Reading a nanobody interface with a DUF2750 protein

Target, a DUF2750 domain-containing protein from Xanthomonadales: MTYALDRAQFERISSLSANARFEEFVSRTTLHQQLWGLRSANGWAVVDAEGDDCFPVWPHPDFAAAWAVGDLADCTPQAIALEAWLTRWTPGMEKDGTLVLVFPTNDDDDEGMVMSASELEDALLGAMGGR

Starting nanobody: EVQLVESGGGLVQPGGSLRLSCAASGFPFPLYRDSWVRQAPGKGLEWVSYIENPFDYINYADSVKGRFTISRDNSKNTLYLQMNSLRAEDTASYYCARSGIFLGGSPVWGQGTLVTVSS

In silico complex, binder last:
């Protein structure tokens, strides 16, 4: 179930550093057992970050929707169950060579952490074990 | 390289059923969309259905909802289309296609299998 997010929380969390947003993503995703990407009728959005194709992810659809501008304006947020992410997306993305862009914002100086699907898996599993 | 081969087409009476298969071979995309697209004689292409890996993402054209079911057997790398309650307007060549799930890719197409629904 998607958690409640009011405007003040949205603004505060969006203003965090990339590292702090990564921690927020891991915390929310493991608690609510879901994460969000962007898709249109023709497929899932991927972007070039640091010279690599990266799949952007968020802990809540409002953050994803705020990022869906310009070339991505026809995309809408779509939930991915954490179980599906860990068992199907992660192995597929590792084989594909597609990286993950965690919780990007429109801030040019601190847009988001980039990592492999397996690196994100390690963080998610670590957070689940630390509960 | 991915290659797709359709089978299972044929002649069937209205109200009948057929199951189409699409066998995939070659280098598979790890995250992909498999689609069925049809072309009636003298008409353009009409998208029918797709299924994405993960299989939670299935969709159908309105004209086939409730009558057609797309499915996939990953152990055989085979896509299926179960067609029930067939109508004359379902007569077409049926093609399968595979693409990556990310925007901007181009699909690989099979060569088609003919379905004729006639009394």
């Amino acid at each position: 179930m998607t958690y409640a997010l009011d405007r003040a929380q949205f603004e505060r969390i969006s203003s965090l550093s990339a590292n702090a947003r990564f921690e927020e993503f891991v915390s929310r995703t493991t608690l609510h057992q879901q994460l969000w990407g962007l898709r249109s009728a023709n497929g899932w959005a991927v972007v070039d970050a640091e010279g690599d194709d990266c799949f952007p992810v968020w802990p809540h659809p409002d953050f994803a929707a705020a990022w869906a501008v310009g070339d991505l304006a026809d995309c809408t947020p779509q939930a991915i169950a954490l179980e599906a992410w860990l068992t199907r997306w992660t192995p597929g993305m590792e084989k594909d060579g597609t990286l993950v862009l965690v919780f990007p914002t429109n801030d040019d100086d601190d847009e988001g952490m980039v990592m492999s699907a397996s690196e994100l898996e390690d963080a998610l599993l670590g957070a689940m074990g630390g509960r | 390289e991915v290659q797709l081969v359709e089978s299972g087409g044929g002649l069937v009476q209205p109200g009948g059923s057929l199951r189409l298969s699409c066998a995939a071979s070659g280098f598979p995309f790890p995250l992909y969309r498999d689609s069925w697209v049809r072309q009636a004689p003298g008409k353009g292409l009409e998208w029918v259905s797709y299924i994405e890996n993960p299989f939670d993402y299935i969709n159908y054209a309105d004209s086939v909802k409730g009558r057609f079911t797309i499915s996939r057997d990953n152990s055989k790398n085979t896509l299926y289309l179960q067609m029930n309650s067939l109508r004359a307007e379902d007569t077409a060549s049926y093609y399968c296609a595979r693409s990556g799930i990310f925007l901007g890719g181009s699909p690989v197409w099979g060569q088609g299998t003919l379905v004729t629904v006639s009394s």

The target site combines helical residues R88 to D96, strand residue R39 and a loop around W44. The binder's CDR1 meets the helical region, CDR2 reaches R39, W44 and R88, and CDR3 follows the loop. Numbering is sequential along each chain, rather than by an antibody scheme. All structures are models, and binding effects are predicted from them, not measured.

Step 1. How should a binder with L to Q at position 31, E to Y at 52 and F to Y at 102 rank against the starting design? Result: Far below it in predicted binding. No reliable pose emerges. Two hydrophobic contacts turn more polar and E52's salt bridge to target R39 becomes impossible, but their effects cannot be separated.

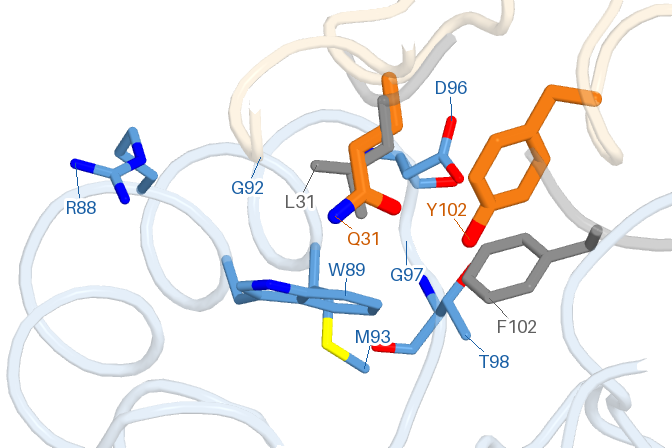
Swaps F to Y at 102 and L to Q at 31, laid onto the earlier pose near target W89, M93 and T98, with old side chains gray, new ones orange and target residues blue. In every panel, a dashed line is a polar contact in that particular model; some don't hold up in repeat predictions, and the text doesn't count them.

Step 2. Suppose L to T at position 31 is introduced alone. What happens to binding? Result: It is predicted to weaken sharply. Leucine rests against helical target residues G92 and M93, whereas the threonine variant cannot be placed confidently. A short, polar side chain probably covers this hydrophobic patch poorly.

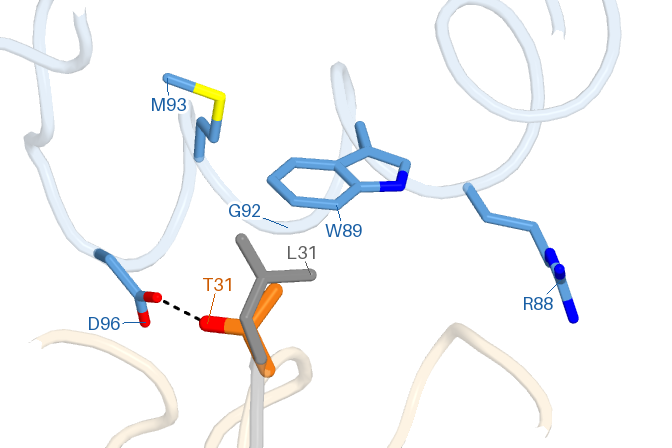
L to T at 31, with target G92 and M93.

Step 3. Which way does binding move with P to L at position 30, R to M at 33 and E to L at 52? Result: Steeply downward in the prediction. The binding arrangement is uncertain. Removing R33 should ease repulsion from target R39, but E52's attraction to that arginine goes too, as does P30's fit against the helix.

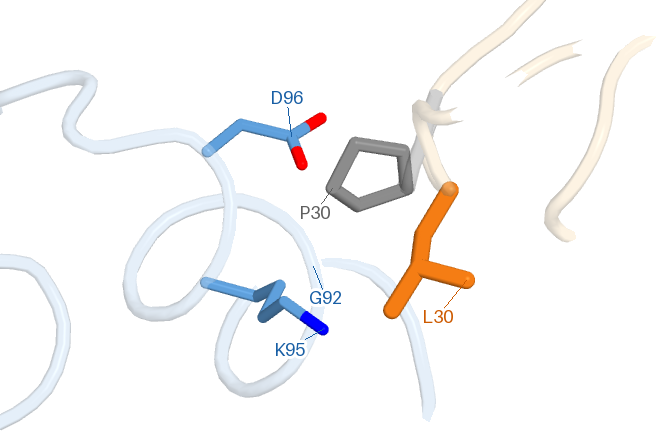
P to L at 30, with target G92, K95 and D96.

Step 4. Would skipping F to D at binder position 55 mean missing a better design? Result: Yes, predicted binding improves. This CDR2 phenylalanine has no stable contact, while aspartate forms a salt bridge with target R88 and a hydrogen bond to W89. Offering a negative charge to the arginine likely helps. The swap enters the running best.

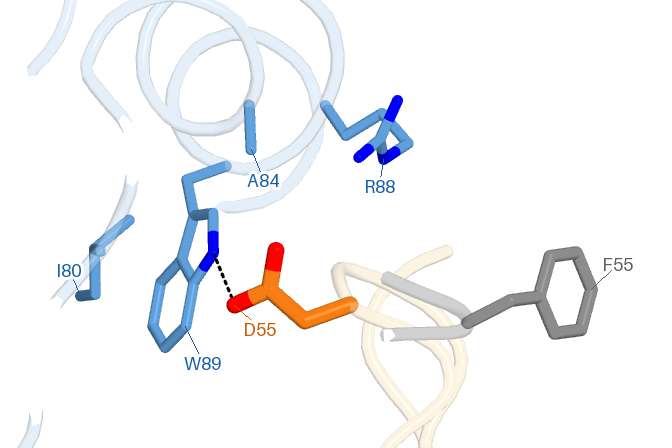
F to D at 55, with target R88 and W89.

Step 5. Do Y to T at position 50, P to A at 54 and Y to T at 57 improve the fit? Result: No, predicted binding worsens. Neither threonine keeps its tyrosine's contact with target R39. Alanine retains a backbone hydrogen bond to R88 but leaves W89, as does binder D55. New bonds from binder R33 and N53 apparently cannot offset the combined losses.

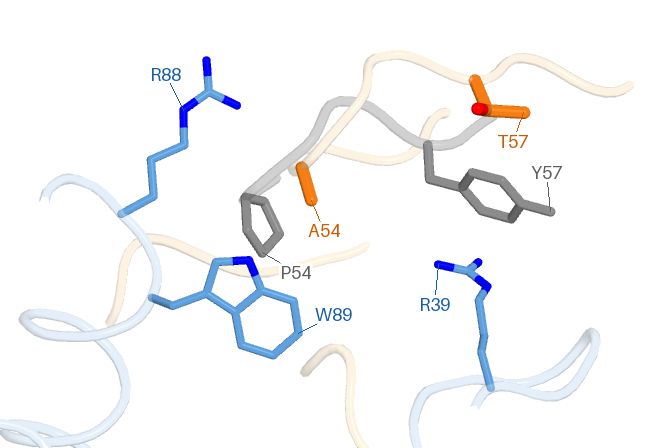
P to A at 54 and Y to T at 57, with target R39, R88 and W89.

Step 6. How does P to V at position 54 compare with the running best? Result: It has higher predicted affinity. Valine, like proline, lies against target W89, a suitable partner for a hydrophobic side chain. Yet this position's backbone hydrogen bond to R88 disappears, along with binder D55's bond to W89, so the contacts do not explain the gain. Valine is carried forward.

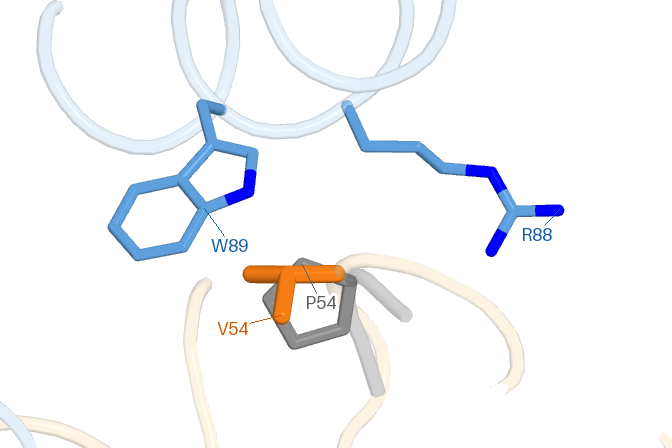
P to V at 54, with target R88 and W89.

Step 7. Where does a variant with Y to S at position 50, Y to R at 57 and L to I at 103 rank? Result: Above the running best in predicted binding. Serine gives up contact with target R39. Arginine stays against Q78 and hydrogen-bonds to the A79 backbone, despite nearing the like-charged R39. Isoleucine preserves leucine's contacts with target N42 to A45. All three swaps are kept, and none can be credited alone.

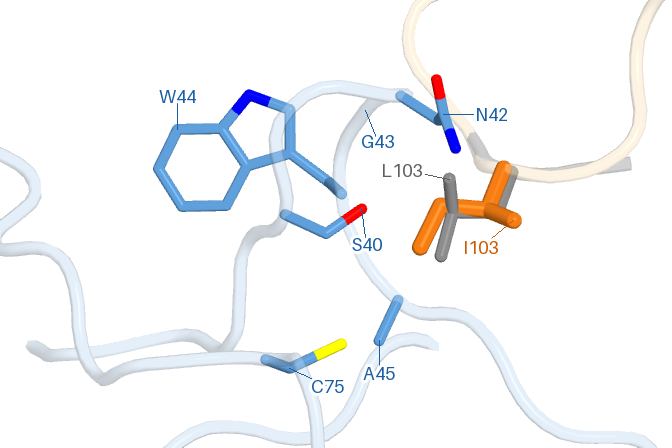
L to I at 103, with target N42, G43, W44 and A45.

Step 8. Suppose the binder takes L to F at position 31. What follows? Result: Binding is expected to weaken greatly. The ring adds target W89 and D96 to leucine's contacts with G92 and M93, but touching more need not mean fitting better. Since threonine also fares badly, this spot seems to require leucine's size and shape.

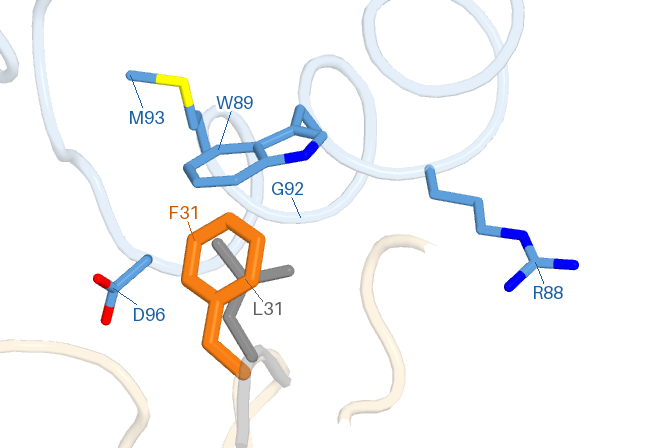
L to F at 31, with target W89, G92, M93 and D96.

Step 9. Which direction does binding take with I to E at position 103? Result: It stays roughly flat in the prediction. Glutamate loses side-chain contact with target W44 and A45 but hydrogen-bonds to S40, perhaps an even trade. Contacts with N42 and G43 survive, as does the backbone pairing with W44. The running best keeps isoleucine.

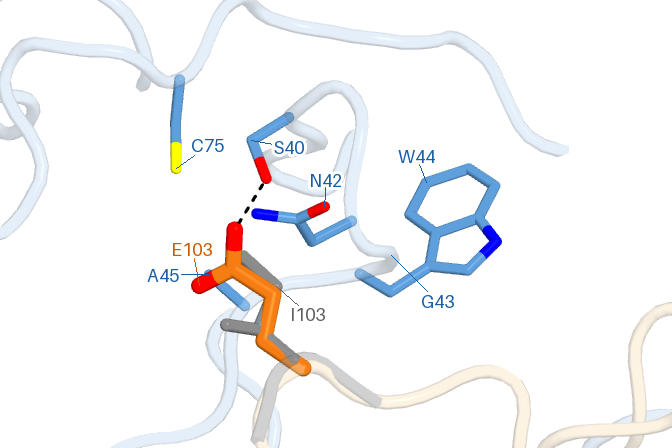
I to E at 103, with target S40, N42, G43 and W44.

Step 10. Would passing over L to V at position 31 with I to V at 101 forfeit a better binder? Result: No, predicted binding declines sharply. V31 no longer reaches target M93, V101 no longer reaches W89, and binder R33 loses its bond to the A41 backbone. Together, the shorter side chains probably leave the hydrophobic surface underfilled.

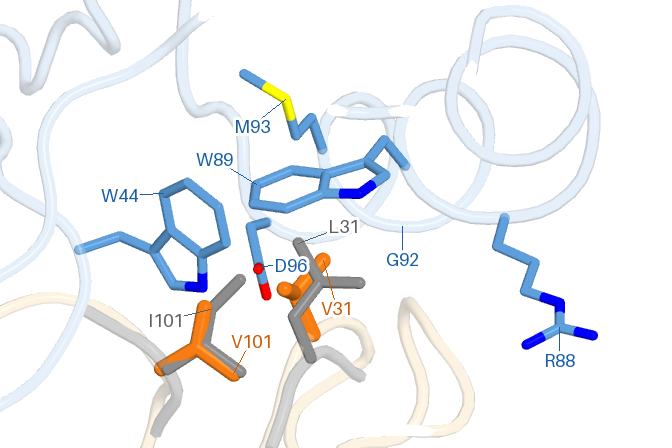
L to V at 31 and I to V at 101, with target W44, W89 and M93.

Step 11. Do E to S at position 52 and V to G at 54 improve complementarity? Result: No, predicted binding is much worse. The model cannot settle on a pose. Serine lacks glutamate's charge for target R39, and glycine has no side chain to set against W89. Either loss could matter.

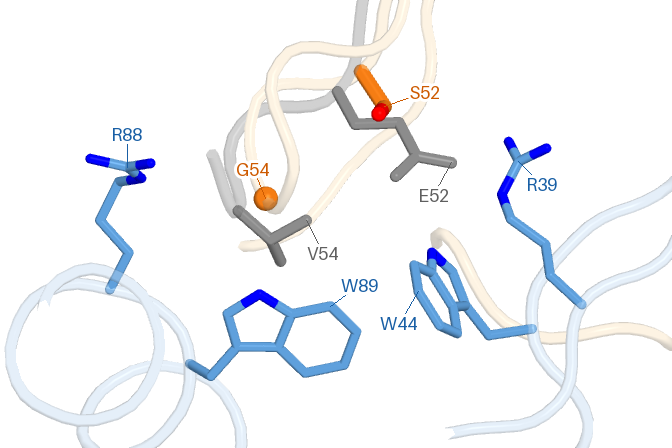
V to G at 54 and E to S at 52, with target R39, W44 and W89.

Step 12. How does affinity with P to Q at position 30, L to W at 31 and D to L at 55 compare with the running best? Result: It is predicted to fall far short. No dependable complex is modelled. Binder D55 only grazes target A84 and R88 by now. Tryptophan may crowd the helix, echoing phenylalanine at 31, though this step does not isolate it.

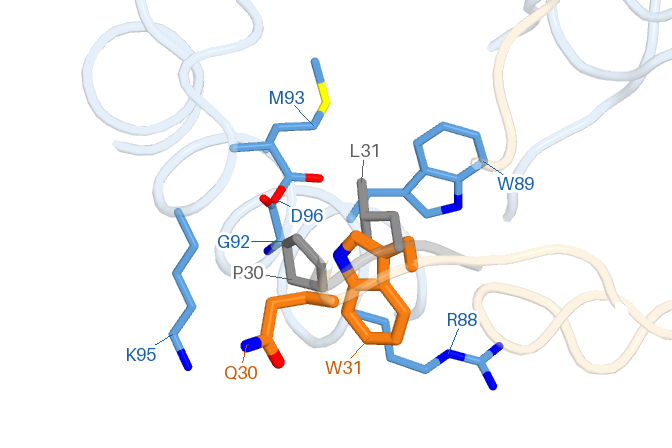
L to W at 31 and P to Q at 30, with target G92, M93 and D96.

Step 13. How should P to N at position 30, L to I at 31 and E to M at 52 be ranked? Result: Far below the running best in predicted binding. Placement is again unresolved. Isoleucine branches closer to the backbone than leucine, and methionine cannot form a salt bridge with target R39, but any of the swaps could be responsible.

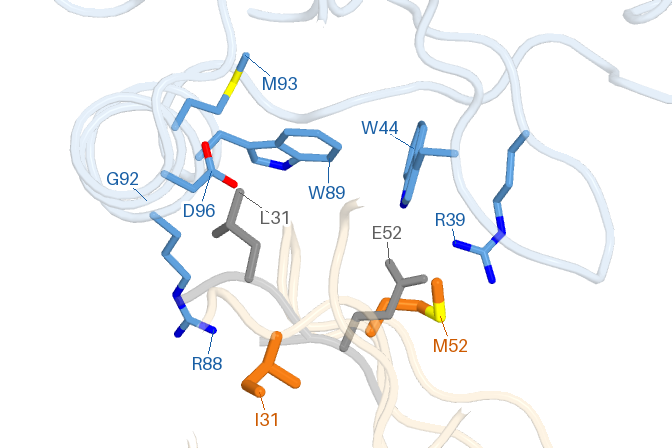
L to I at 31 and E to M at 52, laid onto the earlier pose near target R39, W44 and M93.

Step 14. Suppose P to V at position 30 accompanies I to F at 101. What happens? Result: Predicted binding weakens greatly. There is no trustworthy pose to inspect. Isoleucine nestles against target W44 and W89, where a ring may be too bulky. Valine may also sit poorly against G92, K95 and D96.

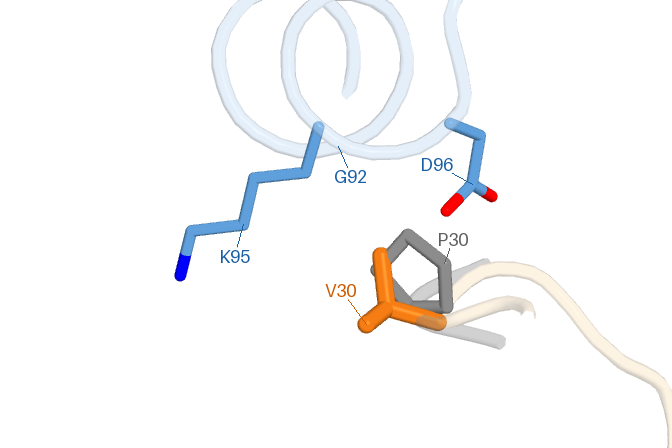
P to V at 30, with target G92, K95 and D96.

Step 15. Which way does binding move with F to N at position 29 and P to G at 30? Result: Upward, by prediction. Previously without a lasting contact, position 29 now brushes target K95 and D96. Binder G30 and L31 both make backbone hydrogen bonds to D96, D55 makes one to R88, and R33 shifts its bond from A41 to N42. Glycine's flexibility may let CDR1 settle closer, though the swaps are tested only together. Both are carried forward.

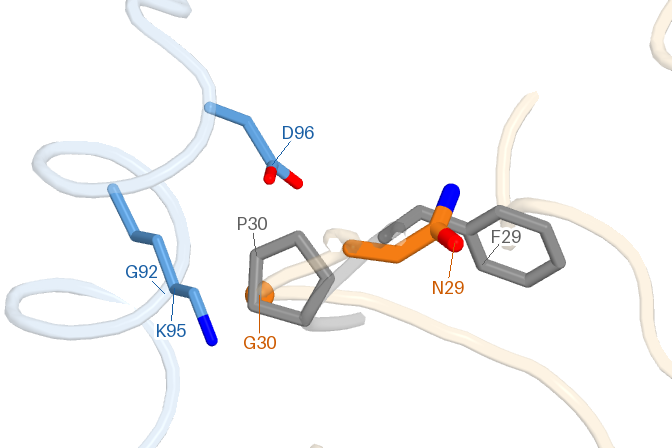
P to G at 30 and F to N at 29, with target G92, K95 and D96.

Step 16. Would omitting N to E at position 53 mean missing a better binder? Result: No, predicted binding drops steeply. Asparagine only skims target R88. Glutamate makes a backbone hydrogen bond there but no salt bridge, and binder F102 gains contact with W89. However, binder G30 and L31 lose their bonds to D96, and L31 leaves M93. Disturbing CDR1 probably outweighs the gains.

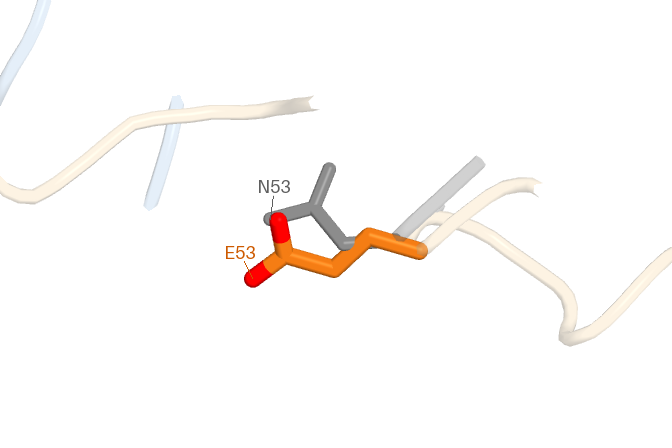
N to E at 53, with no target residue close enough to be drawn.

The overall best comes from step 15 and combines the swaps of steps 4, 6, 7 and 15. It has a confidently modelled interface and far better predicted binding than the start.

Final nanobody: EVQLVESGGGLVQPGGSLRLSCAASGFPNGLYRDSWVRQAPGKGLEWVSSIENVDDRINYADSVKGRFTISRDNSKNTLYLQMNSLRAEDTASYYCARSGIFIGGSPVWGQGTLVTVSS

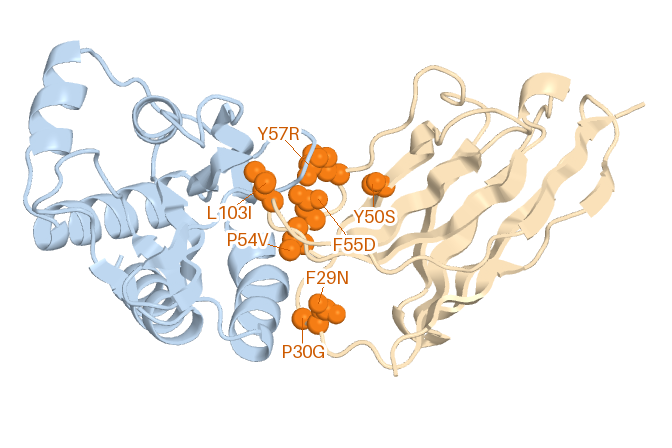
The whole final complex, with the target pale blue, the binder pale orange and side chains that differ from the start as orange spheres.

The predictions favor leucine at binder position 31 against target W89, G92 and M93, preceded by N29 and G30, with the backbone bonding to D96. In CDR2 they favor valine at 54 against W89 and acidic residues near the target's arginines: E52 pairs with R39, while D55 and D56 meet R88, with D56 supplying the final salt bridge. In CDR3, I101 and position 103 pair with the W44 backbone, and F102 fills a hydrophobic patch of target W44, V46, F55 and T98. Position 103 tolerates isoleucine or glutamate.

The predictions argue against smaller, larger or polar replacements for L31, and against glutamate at 53. Replacing E52 or resizing I101 also looks risky, although those swaps appear only in combinations.